# Designing a nanobody against a MarR family regulator

The target is a MarR family DNA-binding transcriptional regulator from Actinomycetes: MLDDRPFHAMRLVLREHGIRWQRALPDLTKPQYAVLAALAEATELEQNLLVEAAASTKATLADLLARLEAQGVVERRTEPRDRRRRFVSLTDKGREIYAAARPRADAVSETFLRELEPDDRRELTRLLSLMVDSRGR

The starting binder is a nanobody (VHH): QVQLQESGGGLVQPGGSLRLSCAASGTISDNTGMGWYRQAPGKERELVASILSWGVKIYAESVEGRFTISRDNVKNTLYLQMNSLKPEDTAMYYCRDAKTNSWGQGTQVTVSS

A model of the two together, with the target as the first chain:
């Protein structure tokens, strides 16, 4: 019973966030945006690291990357000495899509976060990060 | 215009610990992603750990569980706690600000018996 209260609230927030996201960014799913953002910040990432960045599974990420690559948004290379290691980077088109999407994504987030006092906003982020960091144990 | 200065490197025995610091000065744009990279002699620069601008921390597989990245927004400083150090961790370590693509000058970490 007590374990469900925060997760139910999170579900409701994420549902409304998704509705607003679809209106603001109908051509880019949240996981696709997370991949673009991670690659914009890190320039090139091994594909396994994107699993964590995009909050995805290996299978879901593989499908997502295949679609982005087909659209010319990302490009992939294999490590010459270890073909199991794949690296992903943004193309110029991908960087342009991300740059155009970022202010719209930020605006969706601000619709919810502006209701929080600045200290509560920071505390929320801290608490969620703590929960995320504990998963690797 | 972000200026980055790493410190905290040094010589340490295998199994030892070091804490790297990266002080940022100048104009800091919004909540930017920051990270640590390293380059060993004869190798390409590689990601060690990063805090993405939305708070998610990522770690290279080779350091997972041994290194911890953190950030103090009041001091405007990025940290890398390195535990259980191995000779393979020997490298020059660089701090990077993702938004400006700014790099520090680096701090040397040498793990040797």

Numbering runs sequentially along each chain, without an antibody scheme. The target site is largely helical, with nonpolar A37, A38, L45 and A53 alongside acidic E41, E52 and D133. The binder reaches it mainly through CDR2 and CDR3. All structures and outcomes here are computed, and none has experimental confirmation.

Each mutant is made from, and compared with, the best design so far. Its mutations carry forward only if it does better.

## 1. L52V + K57R + A98L

In the binder's CDR2, L52 rests on target A53 and K57 forms a salt bridge with target D133. In CDR3, A98 touches target E41. Do these mutations improve binding?

Result: No, predicted binding is worse, and the mutant has no reliable placement. No single mutation can be blamed.

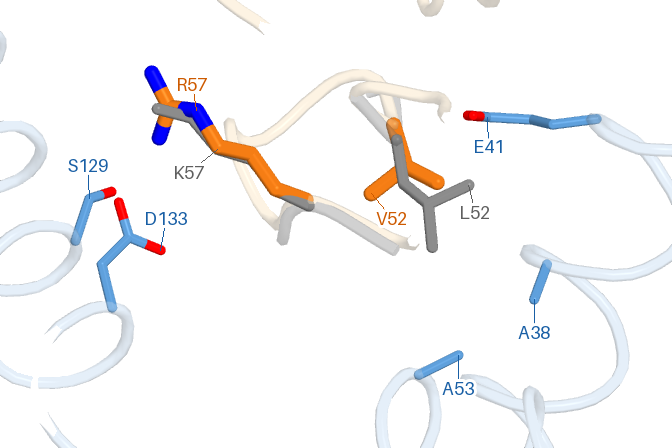
K57R and L52V overlaid on the earlier pose near target A53 and D133, with old side chains gray, new ones orange and target residues blue. Each close-up shows one of several predicted models, with close polar atoms joined by dashes; the text counts only contacts that most of the models share.

## 2. S53K

Binder S53, in CDR2, hydrogen bonds to target E41 through both backbone and side chain. In what direction, if any, does S53K move binding?

Result: Downward, in the prediction, and the pose becomes uncertain. Although lysine complements glutamate's charge, it is probably too long to reproduce serine's close hydrogen bonding.

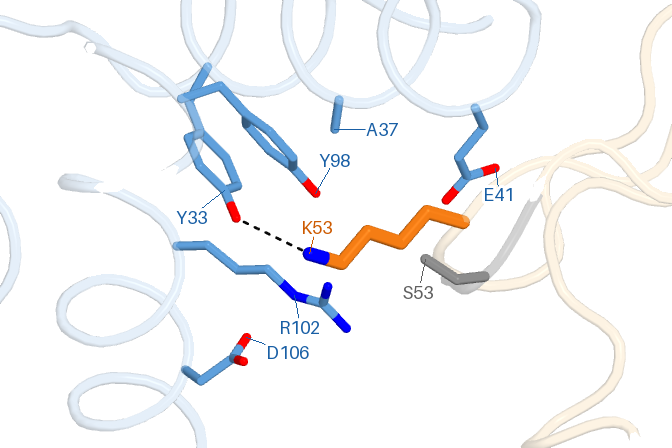
S53K near target A37, E41, R102 and D106.

## 3. W54E + K57Y + A98N

Binder W54, in CDR2, covers target A37 and A38, while K57 pairs with target D133 and A98 meets target E41. Is complex formation favoured or disfavoured?

Result: Disfavoured, as modelled, with no clear docking position. Losing a salt bridge and placing a charge against alanines could both contribute.

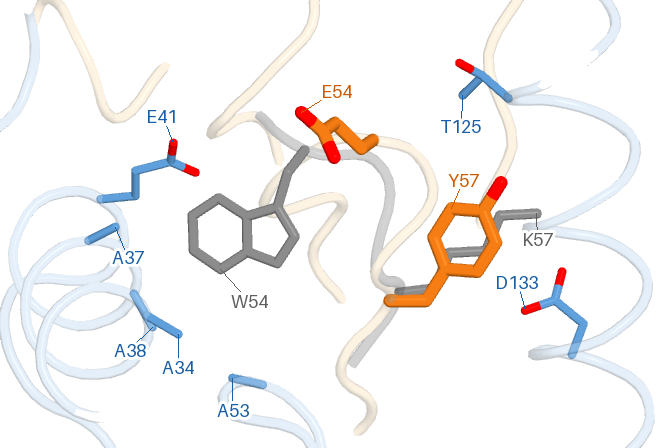
W54E and K57Y overlaid on the earlier pose near target A37, A38 and D133.

## 4. G33K + W54L + I58L

Binder G33, in CDR1, grazes target E41. In CDR2, W54 covers target A37 and A38, and I58 touches target L45. What happens to affinity?

Result: Predicted affinity falls, and the binder's position is unresolved. Lysine may crowd the space beside target E41, or leucine may cover the alanines poorly.

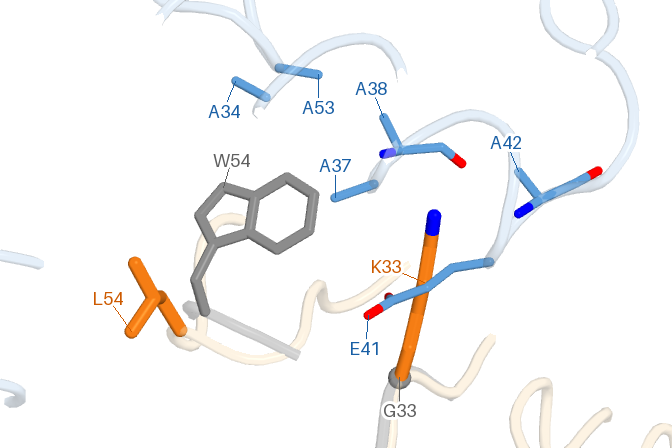
W54L and G33K overlaid on the earlier pose near target A37, A38 and E41.

## 5. S53A + I58T + R96S

Binder S53 hydrogen bonds to target E41, whose backbone also bonds to R96 in CDR3. Binder I58 touches target L45. How do these mutations alter recognition?

Result: Modelled recognition worsens, without a dependable pose. Removing the side chains that bond to target E41 is a plausible cause.

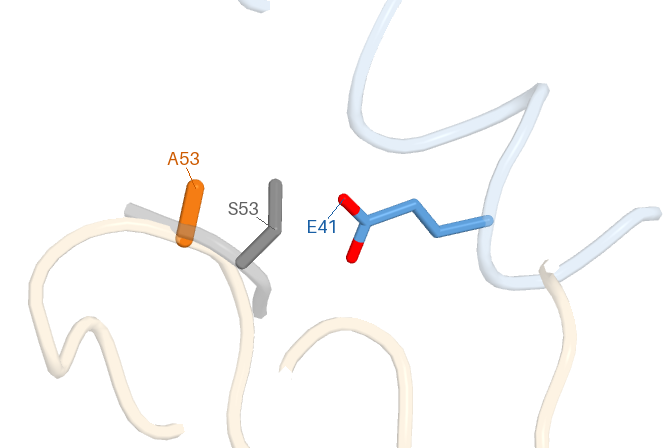
S53A overlaid on the earlier pose beside target E41.

## 6. G33S + W54F

Binder G33 brushes target E41, and W54 lies on target A37 and A38. Does this pair damage the interface?

Result: Yes, binding is predicted to suffer. No trustworthy pose emerges, so contacts cannot show whether the added serine or the smaller ring is responsible.

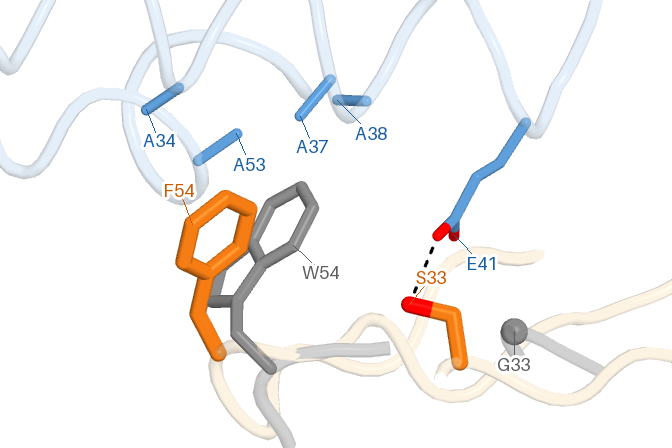
W54F and G33S near target A37, A38 and E41.

## 7. W54F + R96F

Binder W54 covers target A37 and A38, and R96 bonds to the backbone of target E41. Do two phenylalanines improve binding?

Result: Yes, predicted binding improves, and both mutations carry forward. Binder F54 meets target A34 and A37, and F96 rests on target T43. Elsewhere, binder Y37 hydrogen bonds to the target's A42 backbone, E61 bonds to target N48 and I58 reaches target L49, while L52 leaves target A53.

The binder seems to settle differently. Since mutant 6 shares W54F, either G33S hurts there or R96F compensates here.

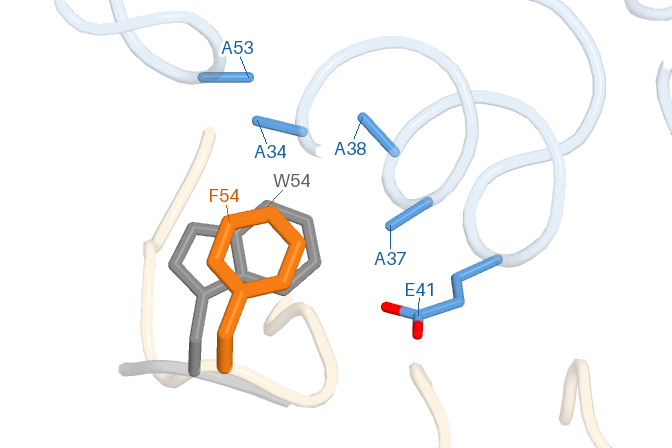
W54F near target A34, A37 and A38.

## 8. I58L

Binder I58 now sits against target L49. In what direction, if any, does I58L move binding?

Result: Upward, as computed, so I58L is kept. L58 contacts target L45 and E52, although binder E61 loses its bond to target N48. Leucine branches farther from the backbone than isoleucine, which probably suits this surface. Mutant 4's setback may therefore come from its other mutations.

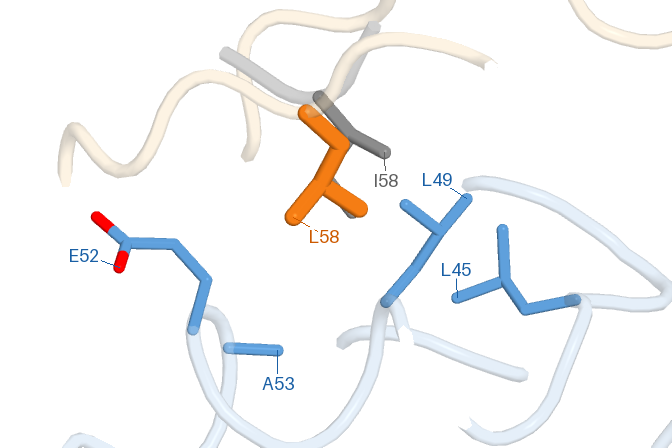
I58L among target L45, L49, E52 and A53.

## 9. Y59V + F96R + A98Y

Binder Y59, in CDR2, skims target L49. In CDR3, F96 now only grazes target E41 and T43, and A98 touches target E41. Is complex formation favoured or disfavoured?

Result: Strongly favoured in the prediction, making this the best design so far. The restored R96 hydrogen bonds to target T43 and the A42 backbone, and Y98 spans target E41 and A42. V59 still only skims target L49. Binder E46 gains a salt bridge with target R85, and F54 adds contact with target A38.

Arginine's hydrogen bond donors and tyrosine's broad ring plausibly work together, though this mutant isolates neither.

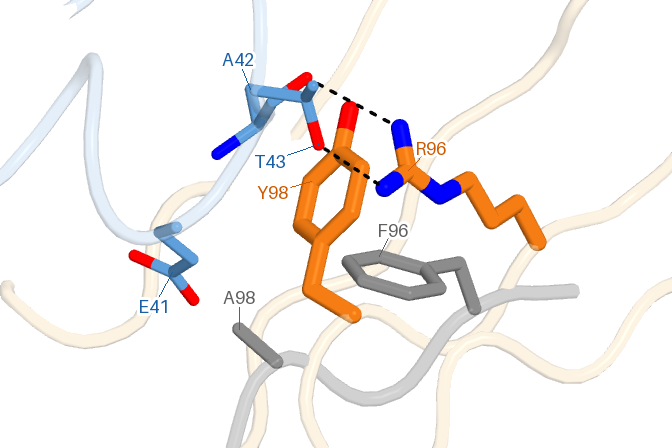
F96R and A98Y beside target E41, A42 and T43.

## 10. V56G + L58I + Y98A

Binder V56, in CDR2, touches target E52. L58 lies against target L45, L49 and E52, and Y98 covers target E41 and A42. What happens to affinity?

Result: Predicted affinity falls sharply, leaving no convincing arrangement. Glycine and alanine remove packing surface while isoleucine reshapes it, and these effects probably add up.

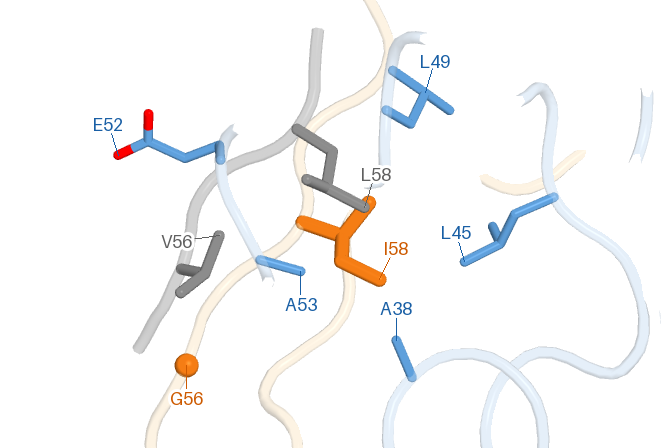
L58I and V56G near target L45, L49 and E52.

## 11. D30E + T32N + V56P

In the binder's CDR1, D30 just reaches target R122 and T32 grazes target E41. Binder V56 touches target E52. How do these mutations alter recognition?

Result: Modelled recognition improves, and all three carry forward. P56 rests on target A53, binder F54 regains target A34, and the two CDR1 contacts stay marginal. Proline may steady CDR2 in a useful shape, but its contribution is not isolated.

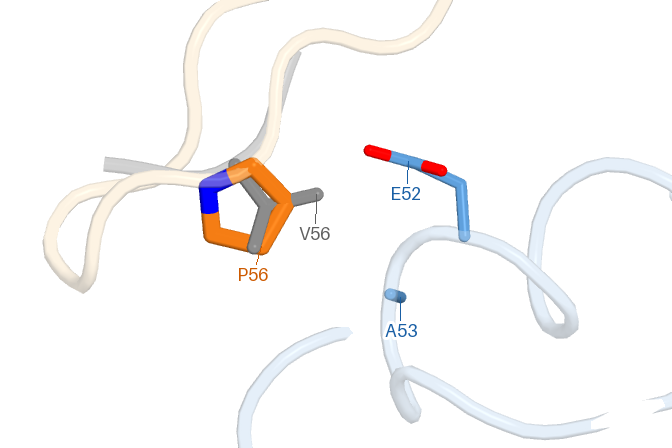
V56P beside target E52 and A53.

## 12. L52W

Binder L52 now nestles against target A38 and E41. Does L52W damage the interface?

Result: Yes, binding is expected to suffer badly, and the binder cannot be placed with confidence. Tryptophan is probably too bulky for this space.

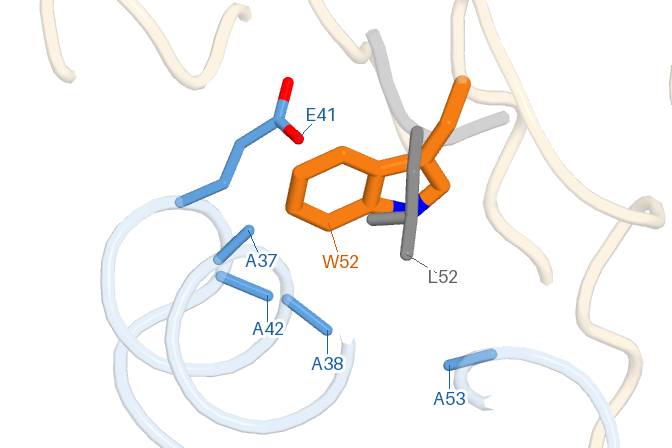
L52W overlaid on the earlier pose near target A38 and E41.

## 13. E30D + L58I + Y98A

Binder E30 skims target R122, L58 contacts target L45, L49, E52 and A53, and Y98 covers target E41 and A42. Do these reversions improve binding?

Result: No, predicted binding is far worse. I58 keeps only target L49, A98 keeps only target E41, and D30 remains peripheral. Binder R96 trades its bonds to target A42 and T43 for the E41 backbone, and binder G33 loses a backbone hydrogen bond to target E41. Reduced packing appears to unsettle nearby hydrogen bonds.

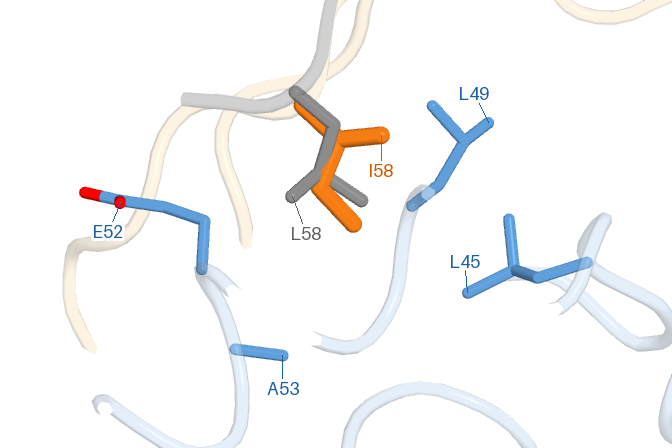
L58I among target L45, L49, E52 and A53.

## 14. L52I + R96W

Binder L52 touches target A38 and E41, while R96 bonds to target T43 and the A42 backbone. In what direction, if any, does this pair move binding?

Result: Steeply downward, as modelled, with no settled pose. Tryptophan is unlikely to reproduce arginine's hydrogen bonds, and isoleucine's branching may also fit poorly.

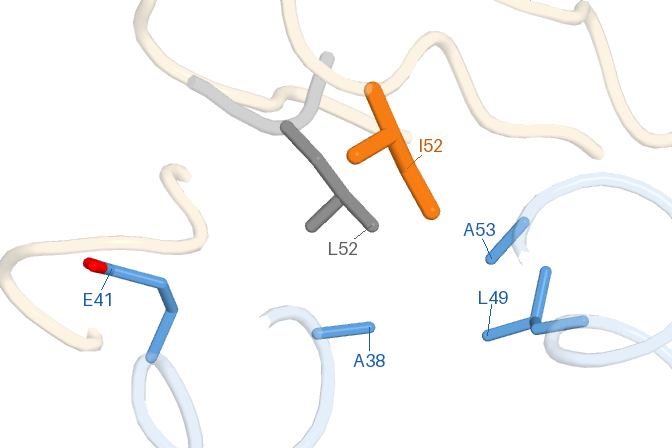
L52I near target A38, E41, L49 and A53.

## 15. S53N + P56A + Y98K

Binder S53 bonds to target E41, P56 rests on target A53, and Y98 covers target E41 and A42. Is complex formation favoured or disfavoured?

Result: Strongly disfavoured in the prediction, and the docking is uncertain. Hydrogen bond geometry, loop stiffness and ring packing may all suffer. As in mutant 2, a lysine near target E41 brings no evident benefit.

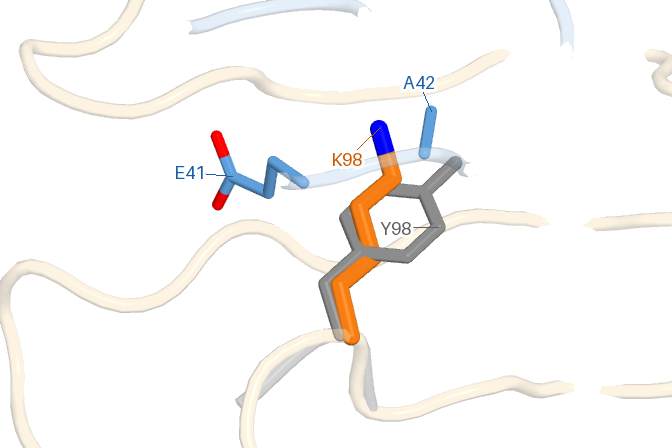
Y98K overlaid on the earlier pose beside target E41 and A42.

## 16. F54L + V59I + R96N

Binder F54 covers target A34, A37 and A38, V59 grazes target L49, and R96 bonds to target A42 and T43. What happens to affinity?

Result: Predicted affinity falls. L54 scarcely reaches target A37, N96 has no consistent partner, and I59 stays marginal. Binder P56 gains target E52, but L52 loses target E41, and binder E61 approaches the similarly charged target E46. The shorter side chains at 54 and 96 probably fall short of their partners.

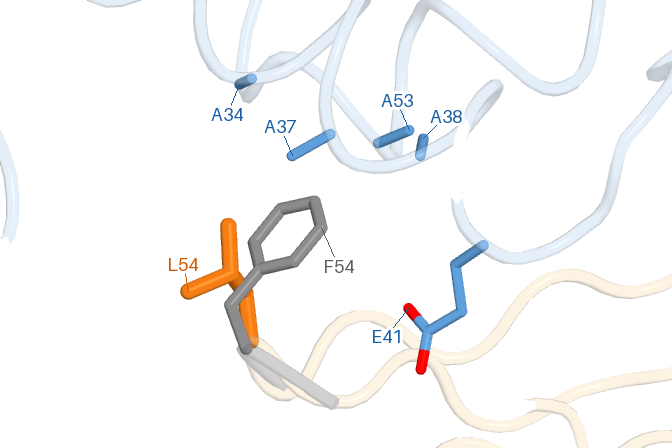
F54L near target A34, A37 and A38.

## 17. Y98H

Binder Y98 lies across target E41 and A42. How does Y98H alter recognition?

Result: Computed recognition worsens. H98 keeps target E41 but loses A42, and binder G33 loses its backbone bond to target E41. Tyrosine's larger ring seems to fill this spot better, consistent with the setbacks involving alanine and lysine.

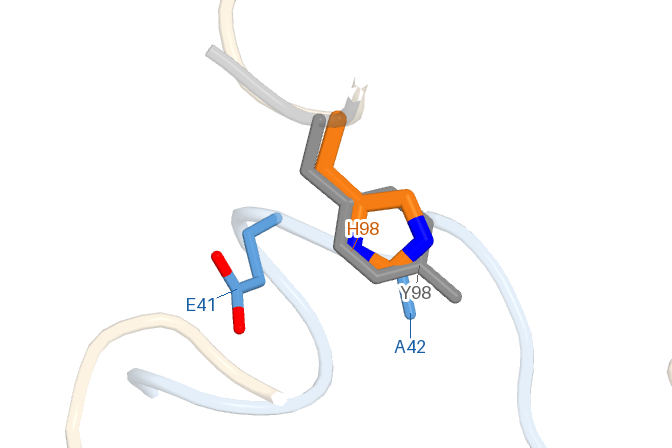
Y98H beside target E41 and A42.

## The overall best design

Mutant 11 is the overall best, with a confidently modelled interface and far better predicted binding than the start. It carries D30E + T32N + W54F + V56P + I58L + Y59V + A98Y.

Its sequence is: QVQLQESGGGLVQPGGSLRLSCAASGTISENNGMGWYRQAPGKERELVASILSFGPKLVAESVEGRFTISRDNVKNTLYLQMNSLKPEDTAMYYCRDYKTNSWGQGTQVTVSS

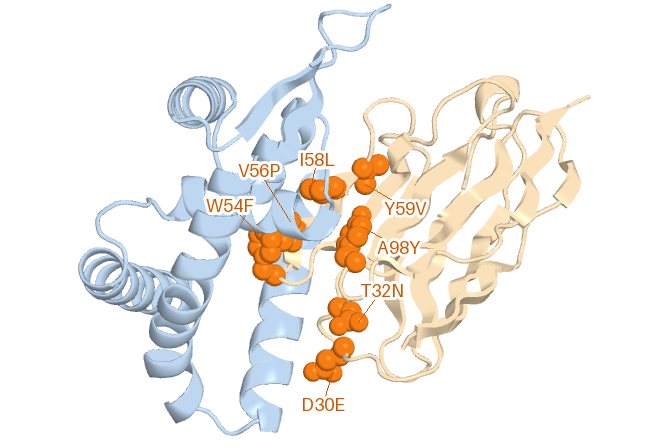
The final complex, with the target pale blue, the binder pale orange and side chains that differ from the start as orange spheres.

## What this target wants from a binder

The predictions favour close hydrogen bonding around target E41, A42 and T43. Small binder residues, G33 and S53, engage target E41, while the long R96 reaches target A42 and T43, with the broad ring of binder Y98 alongside.

They also favour well-shaped nonpolar side chains in CDR2: leucine at 52 against target A38, phenylalanine at 54 over target A34, A37 and A38, and leucine at 58 against target L45 and L49. Proline at 56 meets target A53, and lysine at 57 pairs with target D133. Single mutations support binder L52, S53, L58 and Y98, whereas the other preferences rest on combined changes.

The predictions argue against tryptophan at binder position 52, isoleucine at 58, smaller residues at 98 and, less directly, nonaromatic residues at 54 or short ones at 96. No mutant that adds lysine near target E41 improves, so fit appears to matter more there than opposite charge.